User: The target is a GYD domain-containing protein from Trebonia sp.: MSTYLYHLVQTPATLAKLIAAPEDRRQTIEPIYKAVGGSVLGFWYGVGGTDVYVLGDLPDDVVATALATRVTSSGAFSSVTTTKLLTVADMLTALGGSAATAAYRAPGEPA

The starting design is a nanobody: DVQLQASGGGSVQAGGSLRLSCVASQNVFRFLFLGWYRQVPGSQRERVALIVLDHIKYAGSVEGRFTISRDNAKNSIYLQMNNLKPEDSAVYYCRADLWFSYWGQGTQVTVSS

The two are predicted to dock like this:
């Protein structure tokens, strides 16, 4: 299970369809995430309405790529960007933060 | 635009089998979401079987009896329905999503005791 941020840029044609028949796009995408064992954590529009940001959990990179490639091939977006996110703990590990715990010893513990 | 055409409905006695077909105007591996739904008069459409990003899910009432599948060569989605019960009688609809949802016309399934 990993966290992914999608940035999607809607085409003029997609916006025209949504103006003609407005709908809650978060409610439409949530079942797709749930069906693959994931969840939507957030869904936002950029001011101006062309940018869409979807934050969610998905099982792995292959599932995240399968979603991104199908969304791209739909023609609804002029751009689809996928960002896999690190946790704070992941970032601390990458920076070599484990060295401090190796140096700590409680009173009475062997070296 | 996506066009979907459902077929294969009919009448069958309880314990029988039917296979529903839905022909899509595009390759069926392109869709985010593929599914079969059913509706009895006076009720909302209910989900029967789904394929979402290659993950398959069934309604509890049909699991073990129904099988959803795709055929890339024929641009088709199937619902194999085995051990049919009178409670399975409904109008069955196929659905496919690129980004927006597209629906086929219904096909009637009638299961008699």
């Amino acid at each position: 299970m990993s966290t992914y941020l999608y940035h999607l840029v809607q085409t003029p044609a997609t916006l025209a369809k949504l103006i003609a028949a407005p709908e809650d796009r978060r409610q439409t995408i949530e079942p797709i995430y749930k069906a693959v064992g994931g969840s939507v954590l957030g869904f936002w529009y950029g001011v101006g309405g062309t940018d869409v940001y979807v934050l969610g959990d998905l099982p792995d990179d292959v599932v995240a790529t399968a979603l991104a490639t199908r969304v791209t091939s739909s023609g609804a977006f002029s751009s689809v960007t996928t960002t896999k996110l690190l946790t704070v703990a992941d970032m601390l590990t990458a920076l070599g933060g484990s060295a401090a715990t190796a140096a700590y010893r409680a009173p009475g513990e062997p070296a | 635009d996506v066009q979907l055409q459902a077929s294969g409905g009919g009448s069958v006695q309880a314990g029988g089998s039917l296979r529903l077909s839905c022909v899509a105007s595009q390759n069926v591996f392109r869709f985010l979401f593929l599914g079969w739904y059913r509706q009895v008069p006076g009720s909302q459409r209910e989900r029967v079987a789904l394929i979402v990003l290659d993950h398959i899910k069934y309604a509890g009432s049909v699991e073990g009896r129904f099988t959803i599948s795709r055929d890339n060569a024929k641009n088709s989605i199937y619902l194999q329905m085995n051990n049919l019960k009178p409670e399975d009688s409904a109008v069955y609809y196929c659905r496919a999503d690129l980004w927006f949802s597209y629906w086929g016309q219904g096909t009637q399934v009638t299961v008699s005791s």

How does it sit on the target?

Model: All structures and binding effects here are computed, not measured. Numbering runs sequentially along each chain, not by an antibody scheme.

The nanobody covers a largely helical surface. In CDR1, Leu32 rests on target Ile32, Arg70 and Val71. In CDR2, Val52, Leu53, His55 and Lys57 spread over a nonpolar patch including target Ala35, Val36 and Leu67, while Asp54 forms a salt bridge with target Arg70. In CDR3, Trp99 lies among target Arg25, Ile29, Val71, Ala76 and Phe77, with Phe100 against target Thr14, Lys17, Leu18 and Arg25.

User: How would L98D change the binder's engagement with the target?

Model: It is predicted to weaken engagement. Asp98 in CDR3 touches target Ser74, as leucine does, but neighbouring Trp99 trades target Val71 for Leu8, Phe43 and Val52, and Phe100 loses target Arg25. The cost may lie in this rearrangement of the loop.

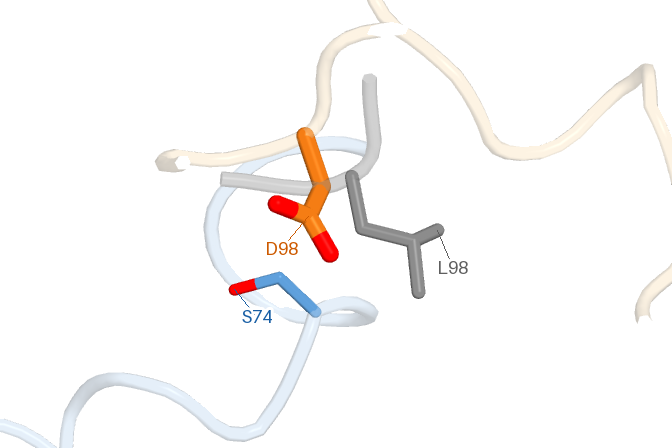
L98D beside target Ser74, with the old side chain gray, the new one orange and target residues blue. Throughout, dashed lines are the polar contacts of just the one model drawn; the text follows the consensus of the predictions, so the two can differ.

User: Would R30K+L98V bind more weakly or more strongly than the parent sequence, the best design so far?

Model: More weakly, the prediction says. Arg30 in CDR1 hydrogen-bonds to the backbone of target Ser73, which the shorter lysine only grazes. Val98 keeps target Ser74, but Trp99 shifts and Leu53 loses target Val36. Either mutation could be responsible.

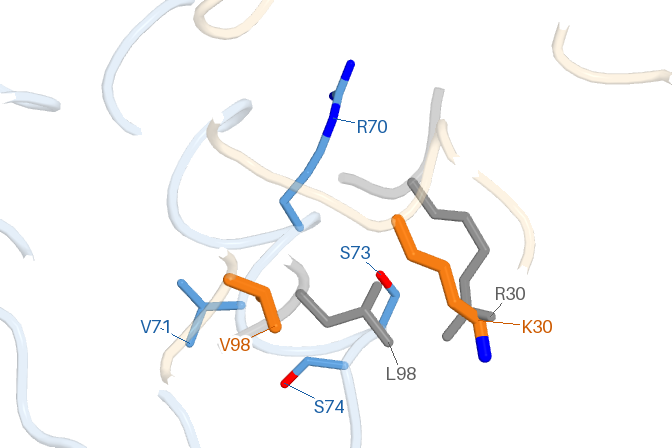
R30K+L98V with target Arg70, Val71, Ser73 and Ser74.

User: True or false: F100I+Y102G changes binding very little.

Model: False; predicted binding deteriorates sharply, and no reliable pose emerges. In CDR3, Tyr102 only brushes target Lys17, whereas Phe100 covers target Thr14, Lys17, Leu18 and Arg25. Losing the Phe100 ring is the likelier cause, though this round cannot separate the two.

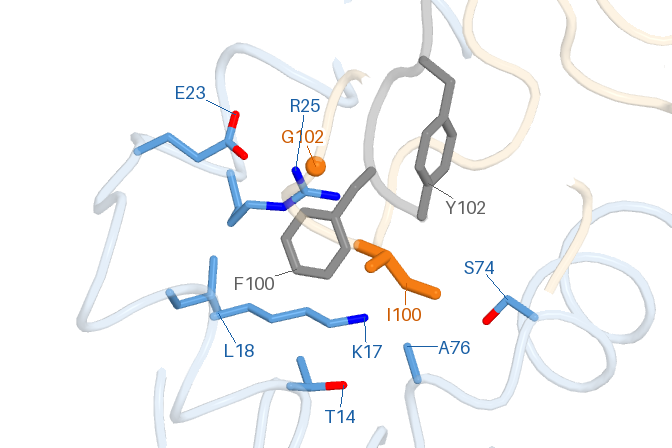
F100I+Y102G with target Thr14, Lys17, Leu18 and Arg25.

User: Does F29N make this a better binder?

Model: Yes, it is predicted to, and it joins the parent sequence. This CDR1 position hydrogen-bonds to target Arg70 through its backbone with either side chain. The Asp54 salt bridge disappears, but so does a close approach between the binder's own framework Arg70 and target Arg70. Relief of that repulsion may help.

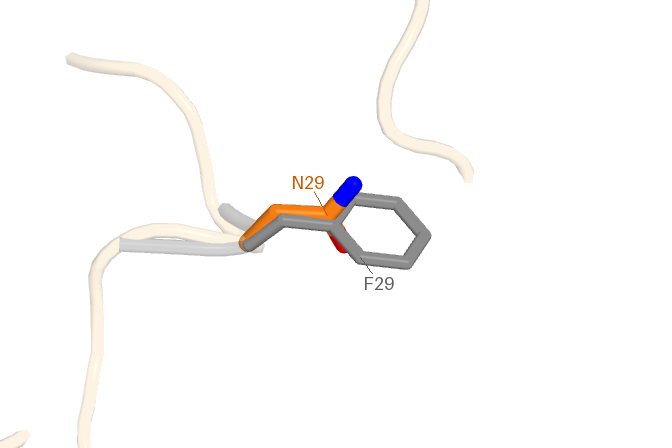
F29N, with no target residue close enough to be drawn.

User: Characterise the effect of L32F+L53G.

Model: Very unfavourable in the prediction, with no dependable placement on the target. Leu32 contacts target Ile32, Arg70 and Val71, and Leu53 contacts target Ala66, Leu67 and Arg70. Phenylalanine may crowd the first site and glycine would empty the second, but their shares are unknown.

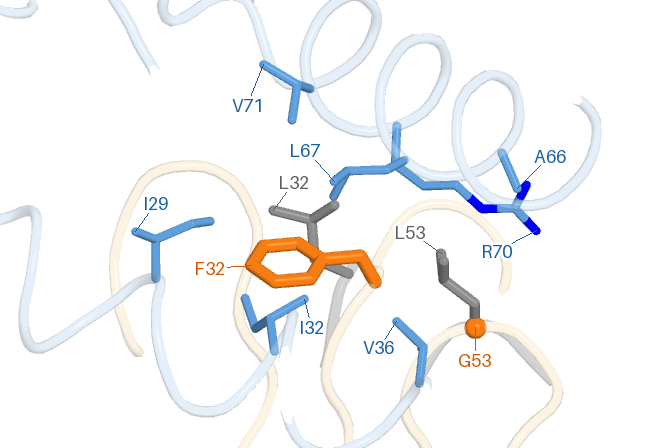
L32F+L53G laid onto the parent sequence's pose, with target Ile32, Ala66, Leu67, Arg70 and Val71.

User: True or false: F31Q would outperform the parent sequence.

Model: False; it is expected to underperform badly, without a credible pose. Phe31 in CDR1 hardly reaches target Arg70, so its contacts do not explain the loss.

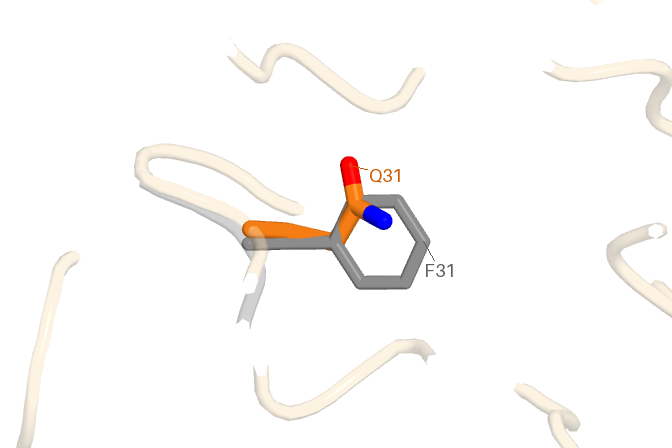
F31Q, with no target residue near enough to be shown.

User: How would F31E change engagement?

Model: It greatly weakens modelled engagement, again leaving the pose uncertain. Glutamate could in principle pair with target Arg70, yet both polar replacements fare poorly. Perhaps the Phe31 ring supports the shape of CDR1.

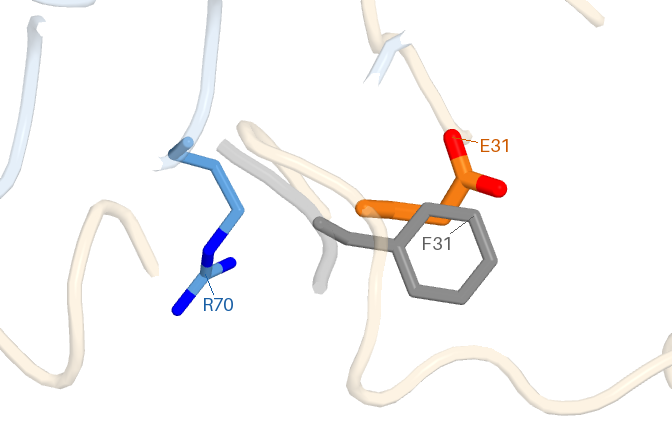
F31E near target Arg70.

User: Would W99F bind more weakly or more strongly?

Model: More weakly, going by the prediction. Phe99 keeps the backbone hydrogen bond to target Arg25 and still meets target Ala76 and Phe77. However, it trades target Ile29 and Val71 for Thr14 and Leu18, while Phe100 loses target Thr14. The smaller ring seems to drift into its neighbour's site.

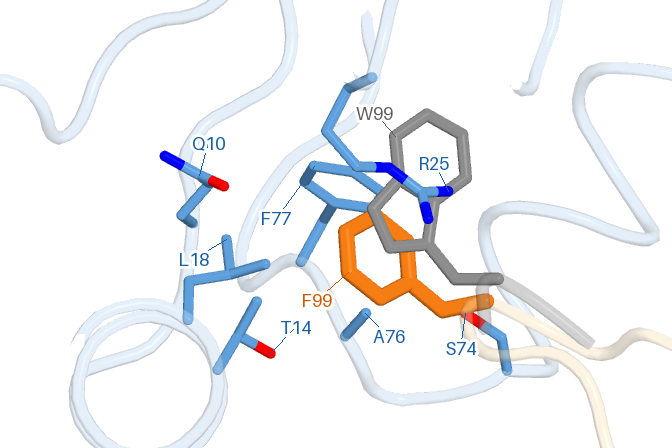
W99F among target Thr14, Leu18, Arg25, Ala76 and Phe77.

User: True or false: L32E makes little difference.

Model: False; computed binding deteriorates. Glu32 keeps target Ile32 and Arg70 and swaps target Val71 for Leu67, while Phe31 gains a backbone hydrogen bond to target Arg70. That apparently does not repay putting a carboxylate among greasy side chains, where it must shed water.

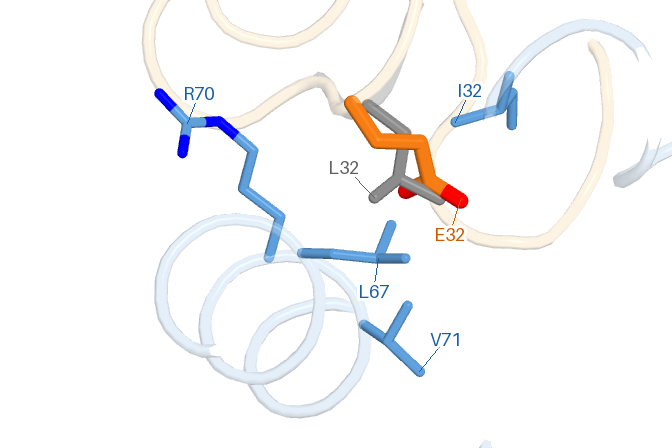
L32E with target Ile32, Leu67, Arg70 and Val71.

User: Does F100D improve the binder?

Model: No, it is predicted to be far worse, with no trustworthy pose. Nearby target Lys17 and Arg25 might seem to invite an acid, but their long hydrocarbon stems, together with target Leu18, probably suit a flat ring better.

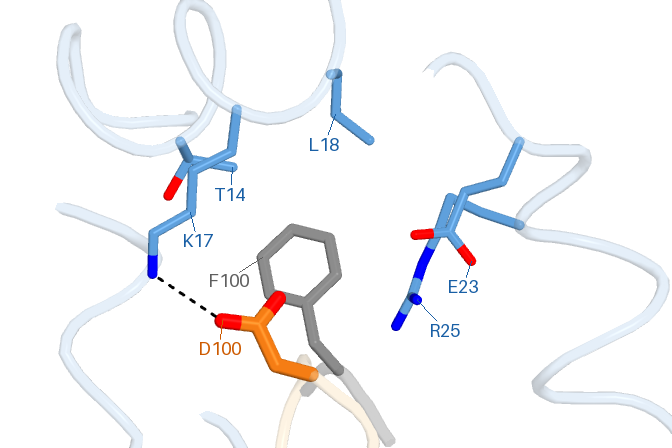
F100D with target Thr14, Lys17, Leu18 and Arg25.

User: How would you characterise F33L+H55R?

Model: Neutral: predicted binding is about the same, and the parent sequence stays. In CDR1, Leu33 retains only a trace of phenylalanine's contact with target Ile32. Arg55 lies against target Val36, as histidine does, and adds a hydrogen bond to its backbone. The effects may be small or may cancel.

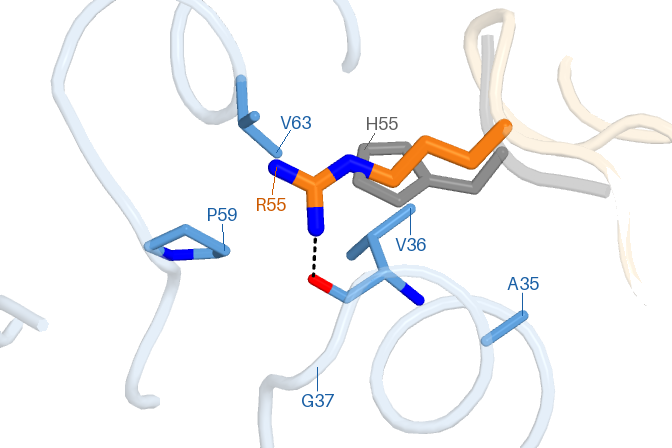
H55R beside target Ala35, Val36 and Val63.

User: True or false: L53W would beat the parent sequence.

Model: False; it is predicted to underperform. Trp53 keeps target Ala66 and Leu67, gives up target Arg70, and reaches target Ile32, Val36 and Val63, with a hydrogen bond to the Ile32 backbone. But binder Val52 and His55 lose target Val36, and Leu32 loses target Val71. The bulky ring seems to displace its neighbours.

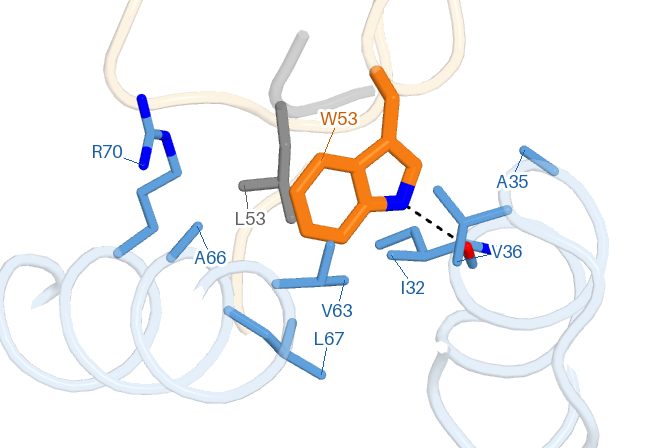
L53W among target Ile32, Val36, Val63, Ala66 and Leu67.

User: What would H55F+L98D do to engagement?

Model: It strengthens predicted engagement, and both mutations are carried forward. Phe55 extends histidine's contact with target Val36 to Ala35, while Asp98 stays on target Ser74. Leu53 gains target Val63, framework Arg47 reaches target Pro31, and Trp99 swaps target Val71 for Phe43. Since L98D alone does worse in an earlier background, the more hydrophobic ring at 55 plausibly drives the gain, though it is not tested alone.

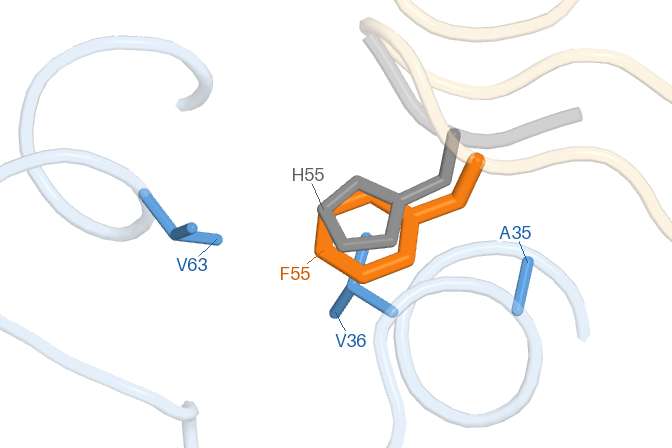
H55F with target Ala35, Val36 and Val63.

User: Would K57R bind more weakly or more strongly than this parent sequence?

Model: Probably neither; the predictions are roughly equal, so Lys57 stays. Both side chains rest on target Ala35, and arginine adds a hydrogen bond to its backbone. Such a bond may gain little over bonding to water.

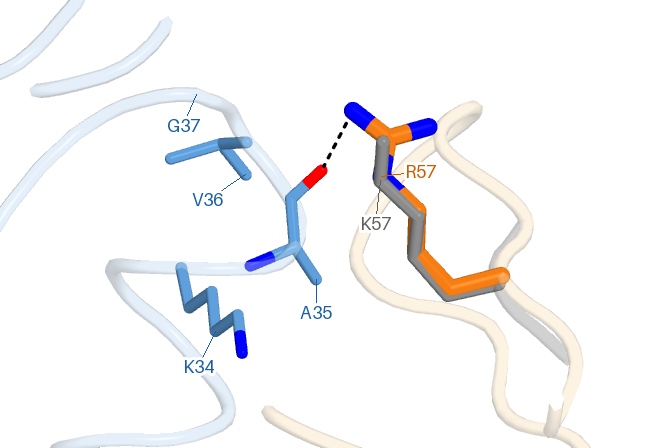
K57R beside target Lys34, Ala35 and Val36.

User: True or false: F100E barely alters binding.

Model: False; modelled binding falls steeply. Phe100 sits on target Thr14, Lys17 and Leu18, whereas glutamate merely skims target Lys17 and Arg25. Arg47, Phe55 and Trp99 each lose contact area too. As with aspartate, opposite charge seems a poor substitute for the ring.

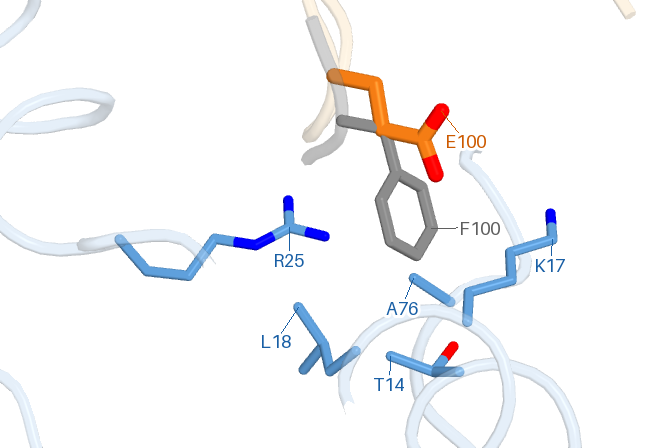
F100E with target Thr14, Lys17, Leu18 and Arg25.

User: Does F55L make a better binder?

Model: No, a much worse one by prediction. Leu55 keeps target Val36 but not Ala35; Arg47 loses target Pro31, and Leu53 loses target Val63. A new hydrogen bond from Lys57 to the backbone of target Ala35 does not rescue it. Hydrophobicity alone seems insufficient here, and the ring's breadth may help seat CDR2.

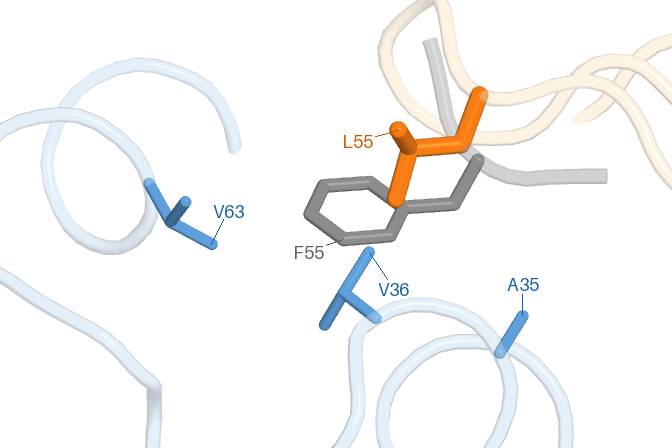
F55L with target Ala35, Val36 and Val63.

User: Characterise the effect of W99Q.

Model: Strongly unfavourable in the prediction, with no convincing pose. In the parent sequence, Trp99 nestles among target Arg25, Phe43, Val52, Ala76 and Phe77. Glutamine could still make the backbone hydrogen bond to target Arg25, but is presumably too small and polar for this pocket.

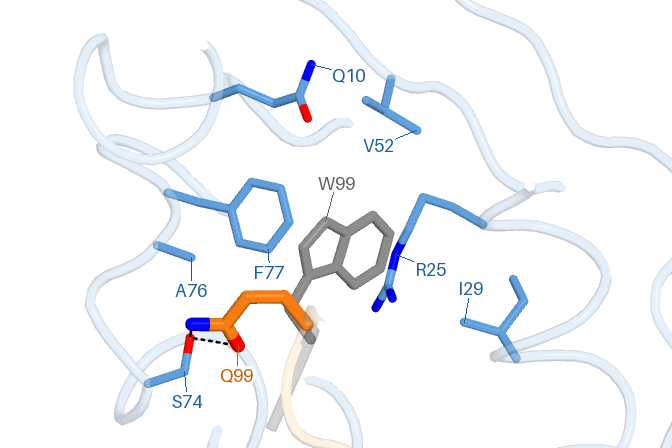
W99Q with target Arg25, Val52, Ala76 and Phe77.

User: True or false: F33G would outperform the parent sequence.

Model: True, it is predicted to, and it is kept. Gly33 gives up nearly all of phenylalanine's contact with target Ile32, and Leu32 loses target Arg70, while Asp97 in CDR3 reaches target Thr28. Removing the side chain may let the loops settle closer, although the contacts explain the gain only partly.

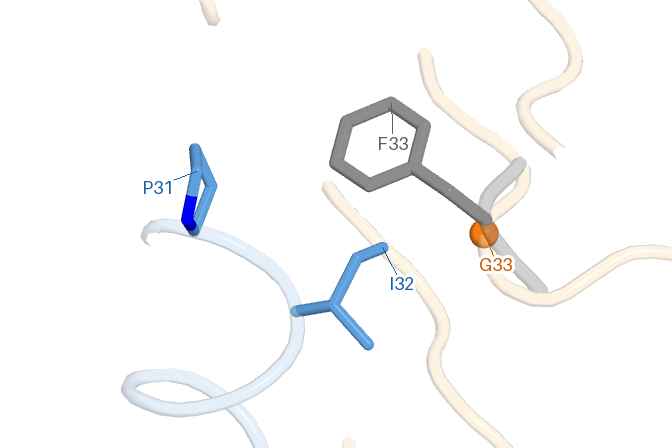
F33G near target Pro31 and Ile32.

User: Which design is best overall?

Model: The one carrying F29N+F33G+H55F+L98D, which is predicted to bind far better than the start, with a confidently modelled interface: DVQLQASGGGSVQAGGSLRLSCVASQNVNRFLGLGWYRQVPGSQRERVALIVLDFIKYAGSVEGRFTISRDNAKNSIYLQMNNLKPEDSAVYYCRADDWFSYWGQGTQVTVSS

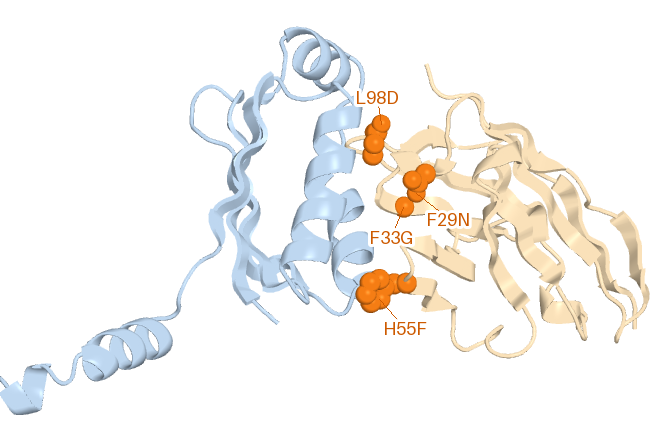
The final complex, with the target pale blue, the binder pale orange and the side chains that differ from the start as orange spheres.

User: What does this target want from a binder?

Model: The predictions favour well-fitted nonpolar side chains. In CDR3, they favour tryptophan at 99, in the pocket formed by target Arg25, Ile29, Phe43, Val52 and Phe77, and phenylalanine at 100, across target Thr14, Lys17, Leu18 and Arg25. In CDR2, they favour leucine at 53, against target Val63, Ala66, Leu67 and Arg70, and phenylalanine at 55, over target Ala35, Val36 and Val63.

In CDR1, they favour leucine at 32, on target Ile32, Leu67 and Val71, with glycine at 33 and phenylalanine retained at 31 despite its slight contact. Asparagine suits 29, hydrogen-bonding to target Arg70 in the final model. Position 57 accepts lysine or arginine, and Asp98 has support only alongside Phe55.

The predictions argue against acids at 31, 32 or 100 despite the nearby positive charges, against shrinking Trp99, replacing Phe55 with leucine or enlarging Leu53 to tryptophan, and against adding hydrogen bonds at the expense of snug packing.